Researcher: Which surface of the target does this minibinder cover? The target is the transcriptional regulator MraZ from Cyclobacteriaceae, possibly one domain of it.

Target sequence: MGVFTGDYICKLDAKGRLVLPARLKASLPESPSNELYLRKGLENCLVLRTHLEAKKEYSLLANLDATDERVRDFQRAYFRREVIVEMDSAGRILIPKNLLLYAKLEDSASVIGIGTRIEIWNTESLDAREEAALGNYAAMYSEFMGKNG

Starting binder: SNLPEKLKGGNKTLEDQQMHMEVALADPNATIAAVELHIEVAKEMIAEEKDKPEAREALKKAIKKAEAYVKKAKEEAAQ

Predicted structure:
């Protein structure tokens, strides 16, 4: 059903609530619940995704060898502070304070749809990361999109 | 590559999920709960993907094997 696309600037209220942009909300699959899964991203951003997408990630984690201490450290980092957020009737989600701090979010955020997930960023951090990456964009395009290469 | 090798495949396709489930079935340390999660995820992925009949059928067969494994493992644990 939904593919998340778009680049939005969203305000955060004093409690940490963010109104999900209408186009992203419209891309959500029909579900008996309005629950979304919010976790830490790899680059000090937040990742918001559906139940199925989260379960697909859990499937990958379930195959890791937990007798390895580094695997256990990763699993703890992945799951700690993950929350299920319920979108309210106004389309708002509540981002817990510990995740606001992790992503350095204060009164606004950049919200971008990236296919199967939504990322929530400090706007300055996202701008800086894109600027650094754009120096290699043509090469990365060729590397990742060059199926016949 | 900057990505660890075990993360590069991800879990995007029916074939990916089939592979991860089969790895779990071959692992003597896999828990019943881990295999049950794989079955749940596989069924949901089949429900969303309508256009890949060969991959759908292969994954359905893998689900049947995994369900039989879980049933046998639960019967042994109950003894």
């Amino acid at each position: 059903m939904g593919v998340f696309t778009g680049d939005y600037i969203c305000k955060l209220d004093a409690k940490g609530r963010l109104v999900l942009p209408a186009r992203l909300k419209a891309s959500l699959p029909e579900s008996p619940s309005n629950e979304l899964y919010l976790r830490k991203g790899l680059e000090n951003c937040l990742v918001l995704r559906t139940h199925l997408e989260a379960k697909k990630e859990y499937s990958l984690l379930a195959n890791l060898d937990a007798t390895d201490e580094r695997v256990r450290d990763f699993q703890r980092a992945y799951f700690r502070r993950e929350v299920i957020v319920e979108m309210d009737s106004a389309g708002r989600i509540l981002i817990p304070k510990n995740l606001l701090l992790y992503a350095k979010l204060e009164d606004s955020a950049s919200v971008i749809g990236i296919g199967t997930r939504i990322e929530i960023w400090n706007t300055e951090s996202l701008d800086a990361r894109e600027e650094a990456a754009l120096g290699n964009y043509a090469a990365m395009y060729s590397e990742f999109m060059g199926k016949n290469g | 590559s900057n990505l660890p090798e075990k993360l590069k495949g991800g879990n995007k396709t029916l074939e990916d999920q089939q592979m991860h489930m089969e790895v779990a079935l071959a692992d003597p340390n896999a828990t019943i709960a881990a295999v049950e999660l794989h079955i749940e995820v596989a069924k949901e992925m089949i429900a969303e993907e309508k256009d890949k009949p060969e991959a759908r059928e292969a994954l359905k067969k893998a689900i049947k094997k995994a369900e039989a494994y879980v049933k046998k493992a639960k019967e042994e644990a109950a003894q």

Modeller: It covers a helix and the adjoining loop, where leucines lie among lysines and other polar residues. Every structure here, and every gain, loss or lack of change, is a computational estimate rather than a measurement.

Researcher: What does Q17→M/H20→V do in the binder's first helix?

Modeller: Predicted affinity rises sharply, and this candidate becomes the template, the design that further mutations build on and are compared with. The starting binder has no reliable placement. Now V20 rests against target S59 and makes a backbone hydrogen bond with target N63, while M17 only grazes S59. Less polar side chains may help the helix settle, but neither mutation can be credited alone.

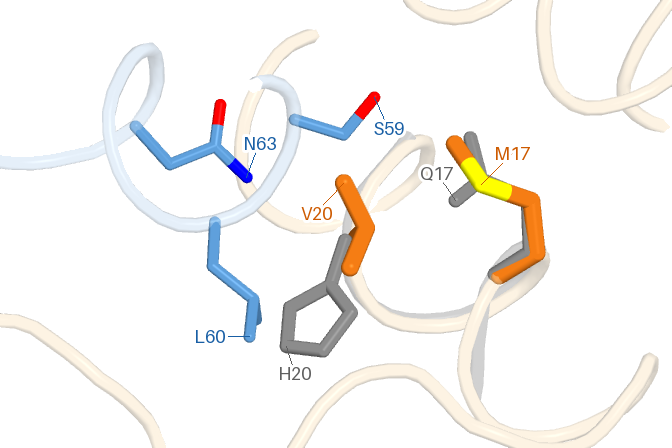
Binder Q17→M/H20→V beside target S59, L60 and N63, with old side chains gray, new ones orange and target residues blue. In every panel, a dashed line is a polar contact in that particular model; the text follows the consensus of the predictions, so the two can differ.

Researcher: And N2→M/N11→S, in the binder's opening loop?

Modeller: The pair is computed to be strongly unfavorable. Binder position 2 has no lasting contact either way. S11 keeps the hydrogen bond to the backbone of target K56 and the contact with target L60, but stops packing against K56. That loss may matter, though the mutations are not separated.

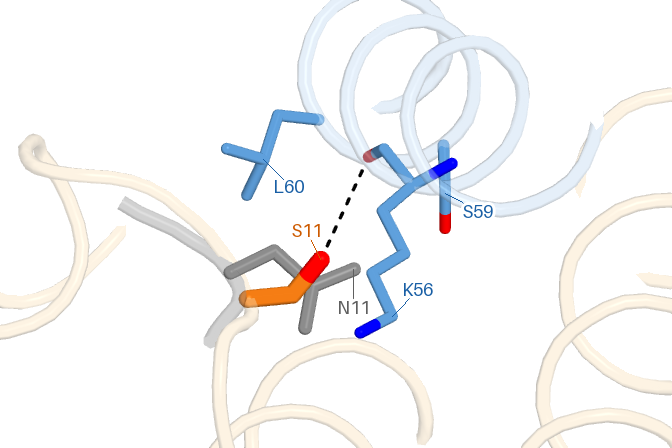
Binder N11→S with target K56, S59 and L60.

Researcher: What about L3→K in the same loop?

Modeller: Predicted affinity falls steeply. L3 brushes target L60, N63 and L64, whereas lysine brushes only L64. Although binder L37 gains contact with target S59, a charged side chain probably suits those leucines poorly.

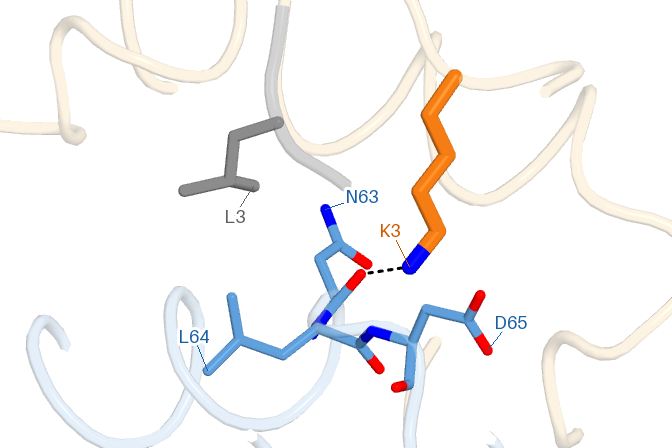
Binder L3→K with target N63, L64 and D65, the old binder overlaid on the new pose.

Researcher: How does M17→K/H38→Q fare, with a mutation in each helix?

Modeller: It is predicted to weaken binding greatly. In the template, M17 grazes target S59, while H38 packs against it and hydrogen-bonds to both S59 and target N63. The candidate cannot be placed reliably. Losing the histidine is a plausible cause, but the lysine may contribute.

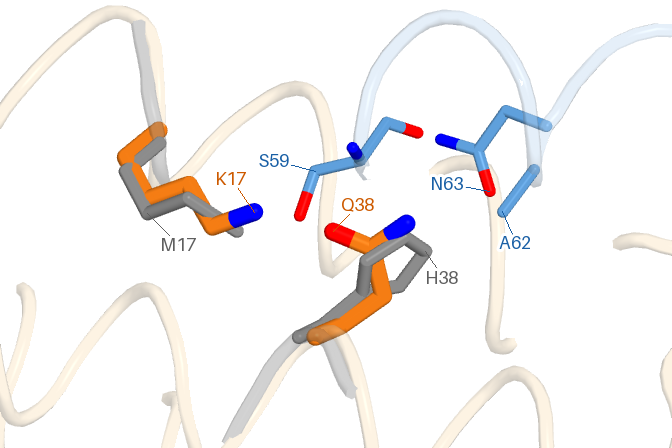
Binder M17→K/H38→Q overlaid on the template's pose, with target S59, A62 and N63.

Researcher: And H38→M alone?

Modeller: That is computed to be highly unfavorable too, again leaving no dependable pose. Flexible methionine presumably cannot replace the ring's hydrogen bonds to target S59 and N63.

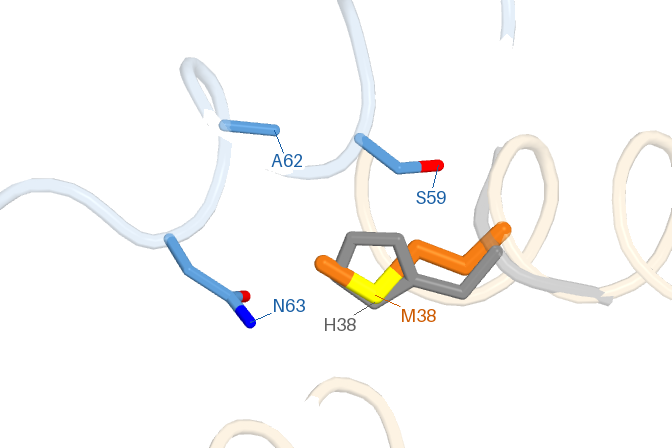
Binder H38→M overlaid on the template's pose, with target S59, A62 and N63.

Researcher: What happens with V23→E/D27→N, in the first helix and the following loop?

Modeller: Predicted affinity rises, and both mutations enter the template. V23 hardly reaches target N63, but the longer glutamate hydrogen-bonds to it. Binder position 27 has no steady contact before or after. The new bond is a likely contributor, though its effect is not isolated.

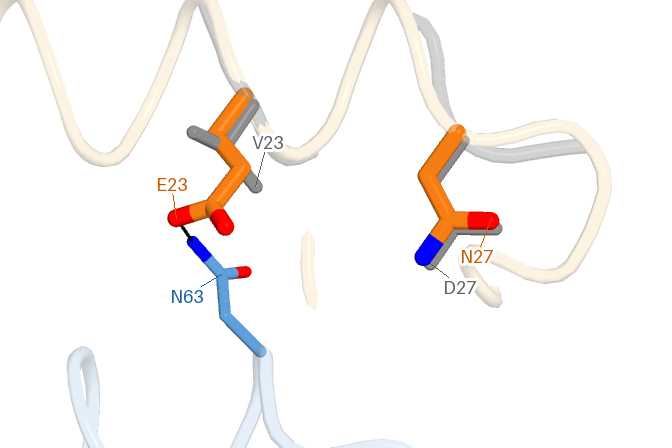
Binder V23→E/D27→N with target N63.

Researcher: Back in the opening loop, what does N11→I do?

Modeller: It is predicted to strengthen binding, so the template takes I11. The hydrogen bond to the backbone of target K56 disappears, and binder V20 stops packing against target S59, but isoleucine still lies against target K56 and L60. A nonpolar side chain seems better matched to the leucine and the lysine's hydrocarbon stem.

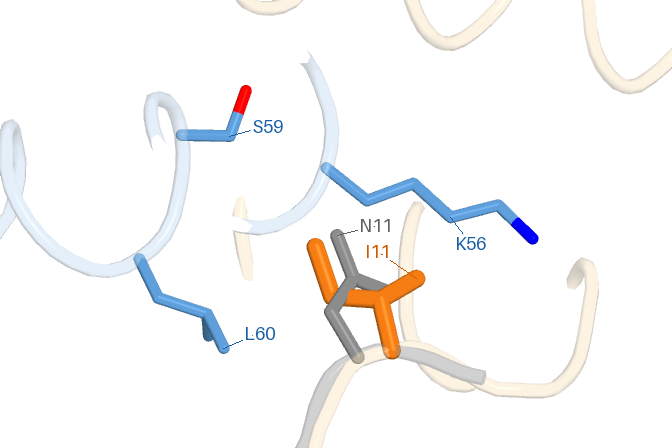
Binder N11→I with target K56, S59 and L60.

Researcher: And I11→F?

Modeller: Predicted affinity falls a long way, so I11 stays. Phenylalanine keeps both partners and adds target S59, and binder E44 gains a salt bridge with target K55. However, binder L3 loses its packing against target L64. The bulky ring may shift the loop at a cost the added contacts cannot repay.

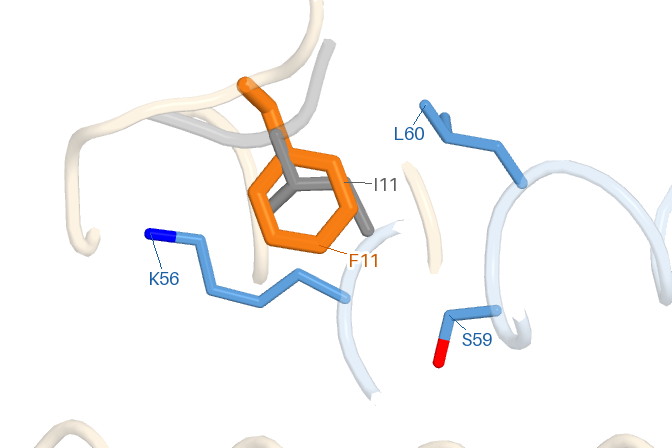
Binder I11→F with target K56, S59 and L60.

Researcher: What does H38→L do in the second helix?

Modeller: It is computed to be very unfavorable. Leucine packs against target S59 and N63 without histidine's hydrogen bonds, and binder V20 loses its backbone bond with N63. Binder V20, A34 and L37 gain packing against target L60, A62 and S59 respectively, which apparently cannot replace the polar contacts.

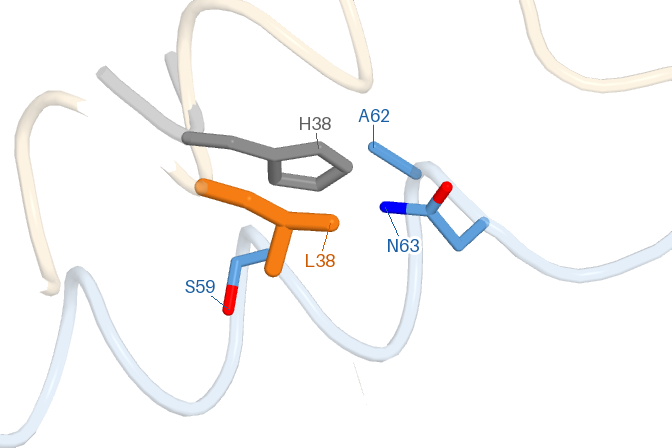
Binder H38→L with target S59, A62 and N63.

Researcher: How about H38→Y?

Modeller: This is predicted to weaken binding severely. Tyrosine lies against target S59 and A62 and hydrogen-bonds to the backbone of target N63, but the bond to S59 is gone. The larger ring probably cannot reproduce histidine's geometry.

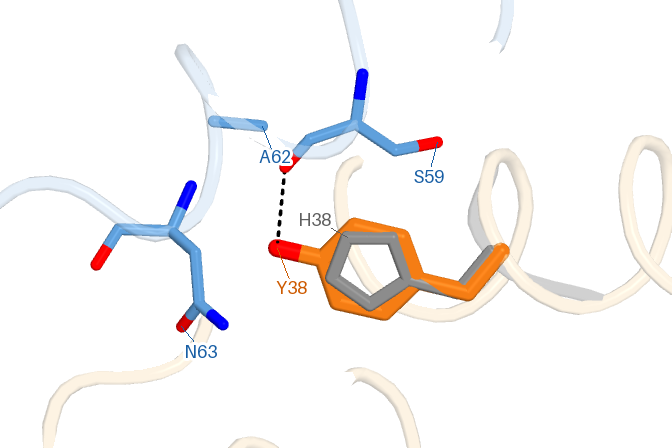
Binder H38→Y with target S59, A62 and N63.

Researcher: And A34→G, a helical turn earlier?

Modeller: Predicted affinity is about the same, and the template keeps alanine. Either residue merely skims target A62, so the methyl group seems to add little.

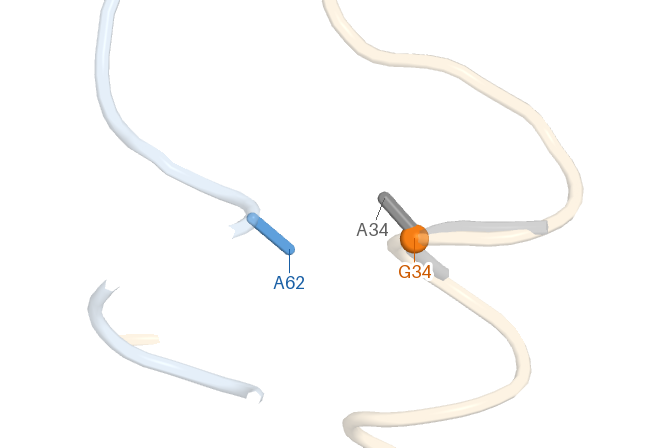
Binder A34→G with target A62.

Researcher: What about G10→M/V41→W, in the opening loop and second helix?

Modeller: Together they are computed to be strongly unfavorable. In the template, G10 lightly touches target L60 and V41 nestles against target K55 and K56. The candidate has no trustworthy placement. Both mutations add bulk, and either could crowd the interface.

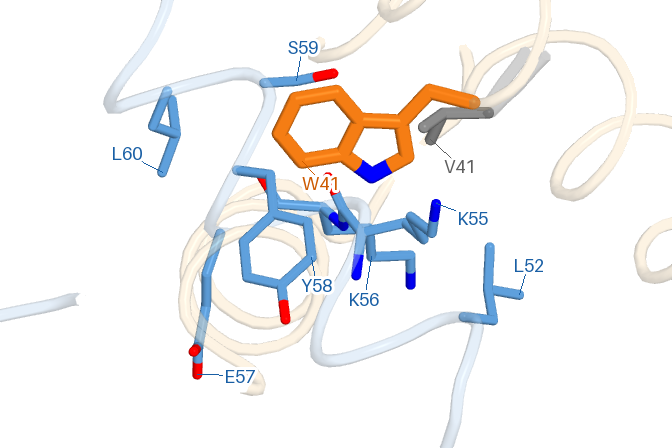
Binder V41→W overlaid on the template's pose, with target L52 and K55 through L60.

Researcher: How does S1→Y/V20→G compare, at the binder's tip and in its first helix?

Modeller: Predicted affinity falls sharply. S1 skims target L64 and D65, while tyrosine packs against D65, and G20 retains the backbone bond with target N63. Binder N27 and N29 gain hydrogen bonds to the target's N63 backbone and D65 respectively, and binder L37 meets target S59. But binder H38 loses its bond to S59. That loss, or glycine loosening the helix, may outweigh the gains.

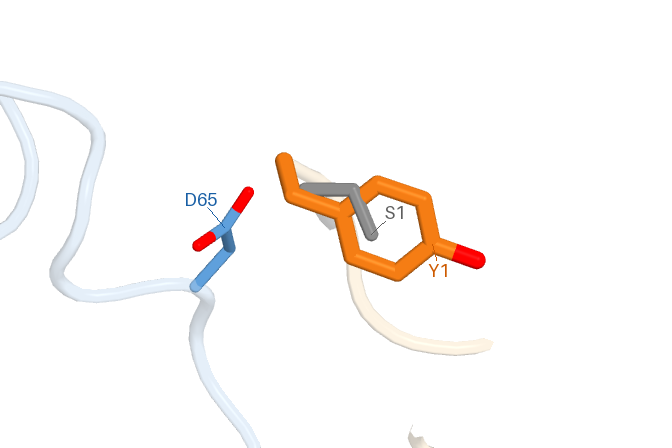
Binder S1→Y with target D65.

Researcher: And S1→N/H38→M?

Modeller: The combination is predicted to weaken binding greatly. N1 hydrogen-bonds to target D68, binder V20 regains packing against target S59, and binder A24 adds a backbone bond with target N63. M38 still touches S59 but lacks histidine's hydrogen bonds. It is the likelier cause, given its effect alone on an earlier template.

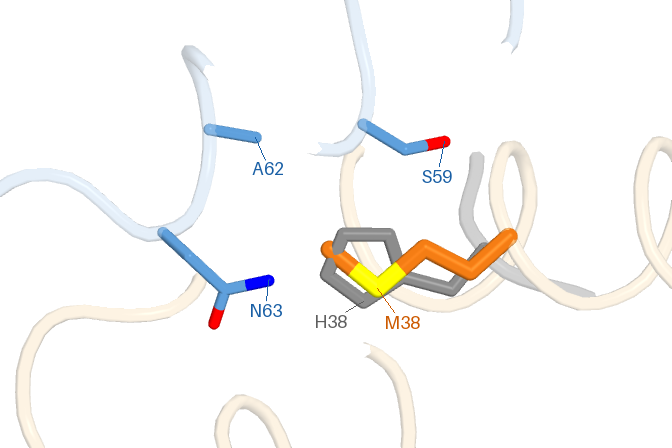
Binder H38→M with target S59, A62 and N63.

Researcher: What does V35→I do in the second helix?

Modeller: It is computed to be roughly neutral and is not kept. Neither side chain makes a sustained contact with the target, which probably explains the tolerance.

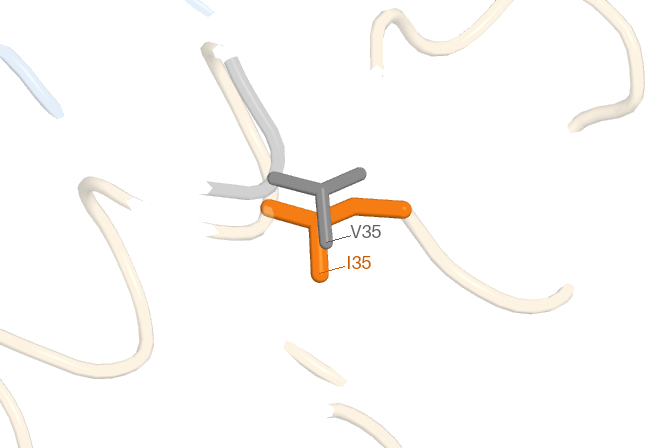
Binder V35→I, with no target residue near enough to draw.

Researcher: And S1→E/E23→Y?

Modeller: Predicted affinity falls. E1 brushes target D65 but no longer L64. Tyrosine packs against target N63, which E23 only grazes in this template. The contacts do not clearly explain the decline, though repulsion between binder E1 and target D65 is possible.

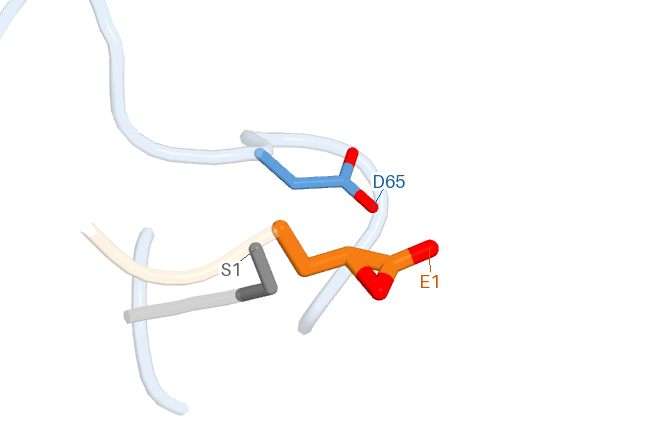
Binder S1→E with target D65.

Researcher: Which candidate ranks highest overall?

Modeller: The one carrying N11→I/Q17→M/H20→V/V23→E/D27→N, with a confidently modelled interface and predicted affinity far above the start.

Its sequence: SNLPEKLKGGIKTLEDMQMVMEEALANPNATIAAVELHIEVAKEMIAEEKDKPEAREALKKAIKKAEAYVKKAKEEAAQ

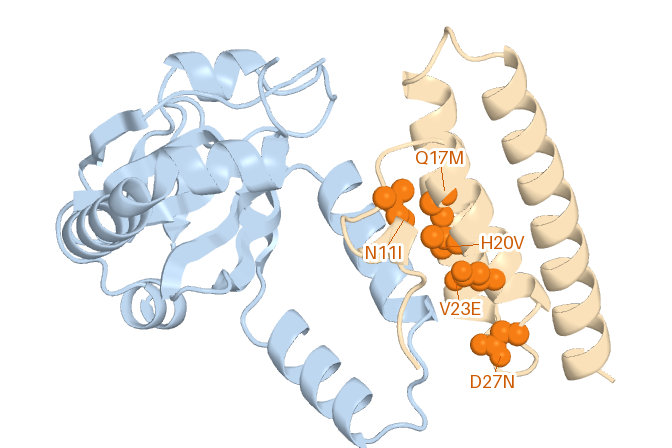
The whole final complex, with the target pale blue, the binder pale orange and side chains that differ from the start as orange spheres.

Researcher: So what does this target want from a binder?

Modeller: The predictions favor a polar center flanked by nonpolar packing. At the center, binder H38 hydrogen-bonds to target S59 and N63, supported by the backbone bond between binder V20 and N63. In the binder's loop, aliphatic L3, L7 and I11 cover target L60, with L3 also reaching target L64 and I11 target K56.

Along the binder's second helix, L37 meets target Y58, V41 meets target K55 and K56, and M45 meets target L52 and K56. Binder E40 forms a salt bridge with K55, binder E44 hydrogen-bonds to target H51, and both E44 and binder E48 rest against L52. No single mutation tests these roles.

The predictions argue against replacing binder H38, putting lysine at position 3 or enlarging position 11 to phenylalanine. Paired mutations also caution, less firmly, against bulk at binder positions 10 and 41 and glycine at 20. Overall, they favor preserving the central hydrogen bonds and the loop's fit over simply adding contacts.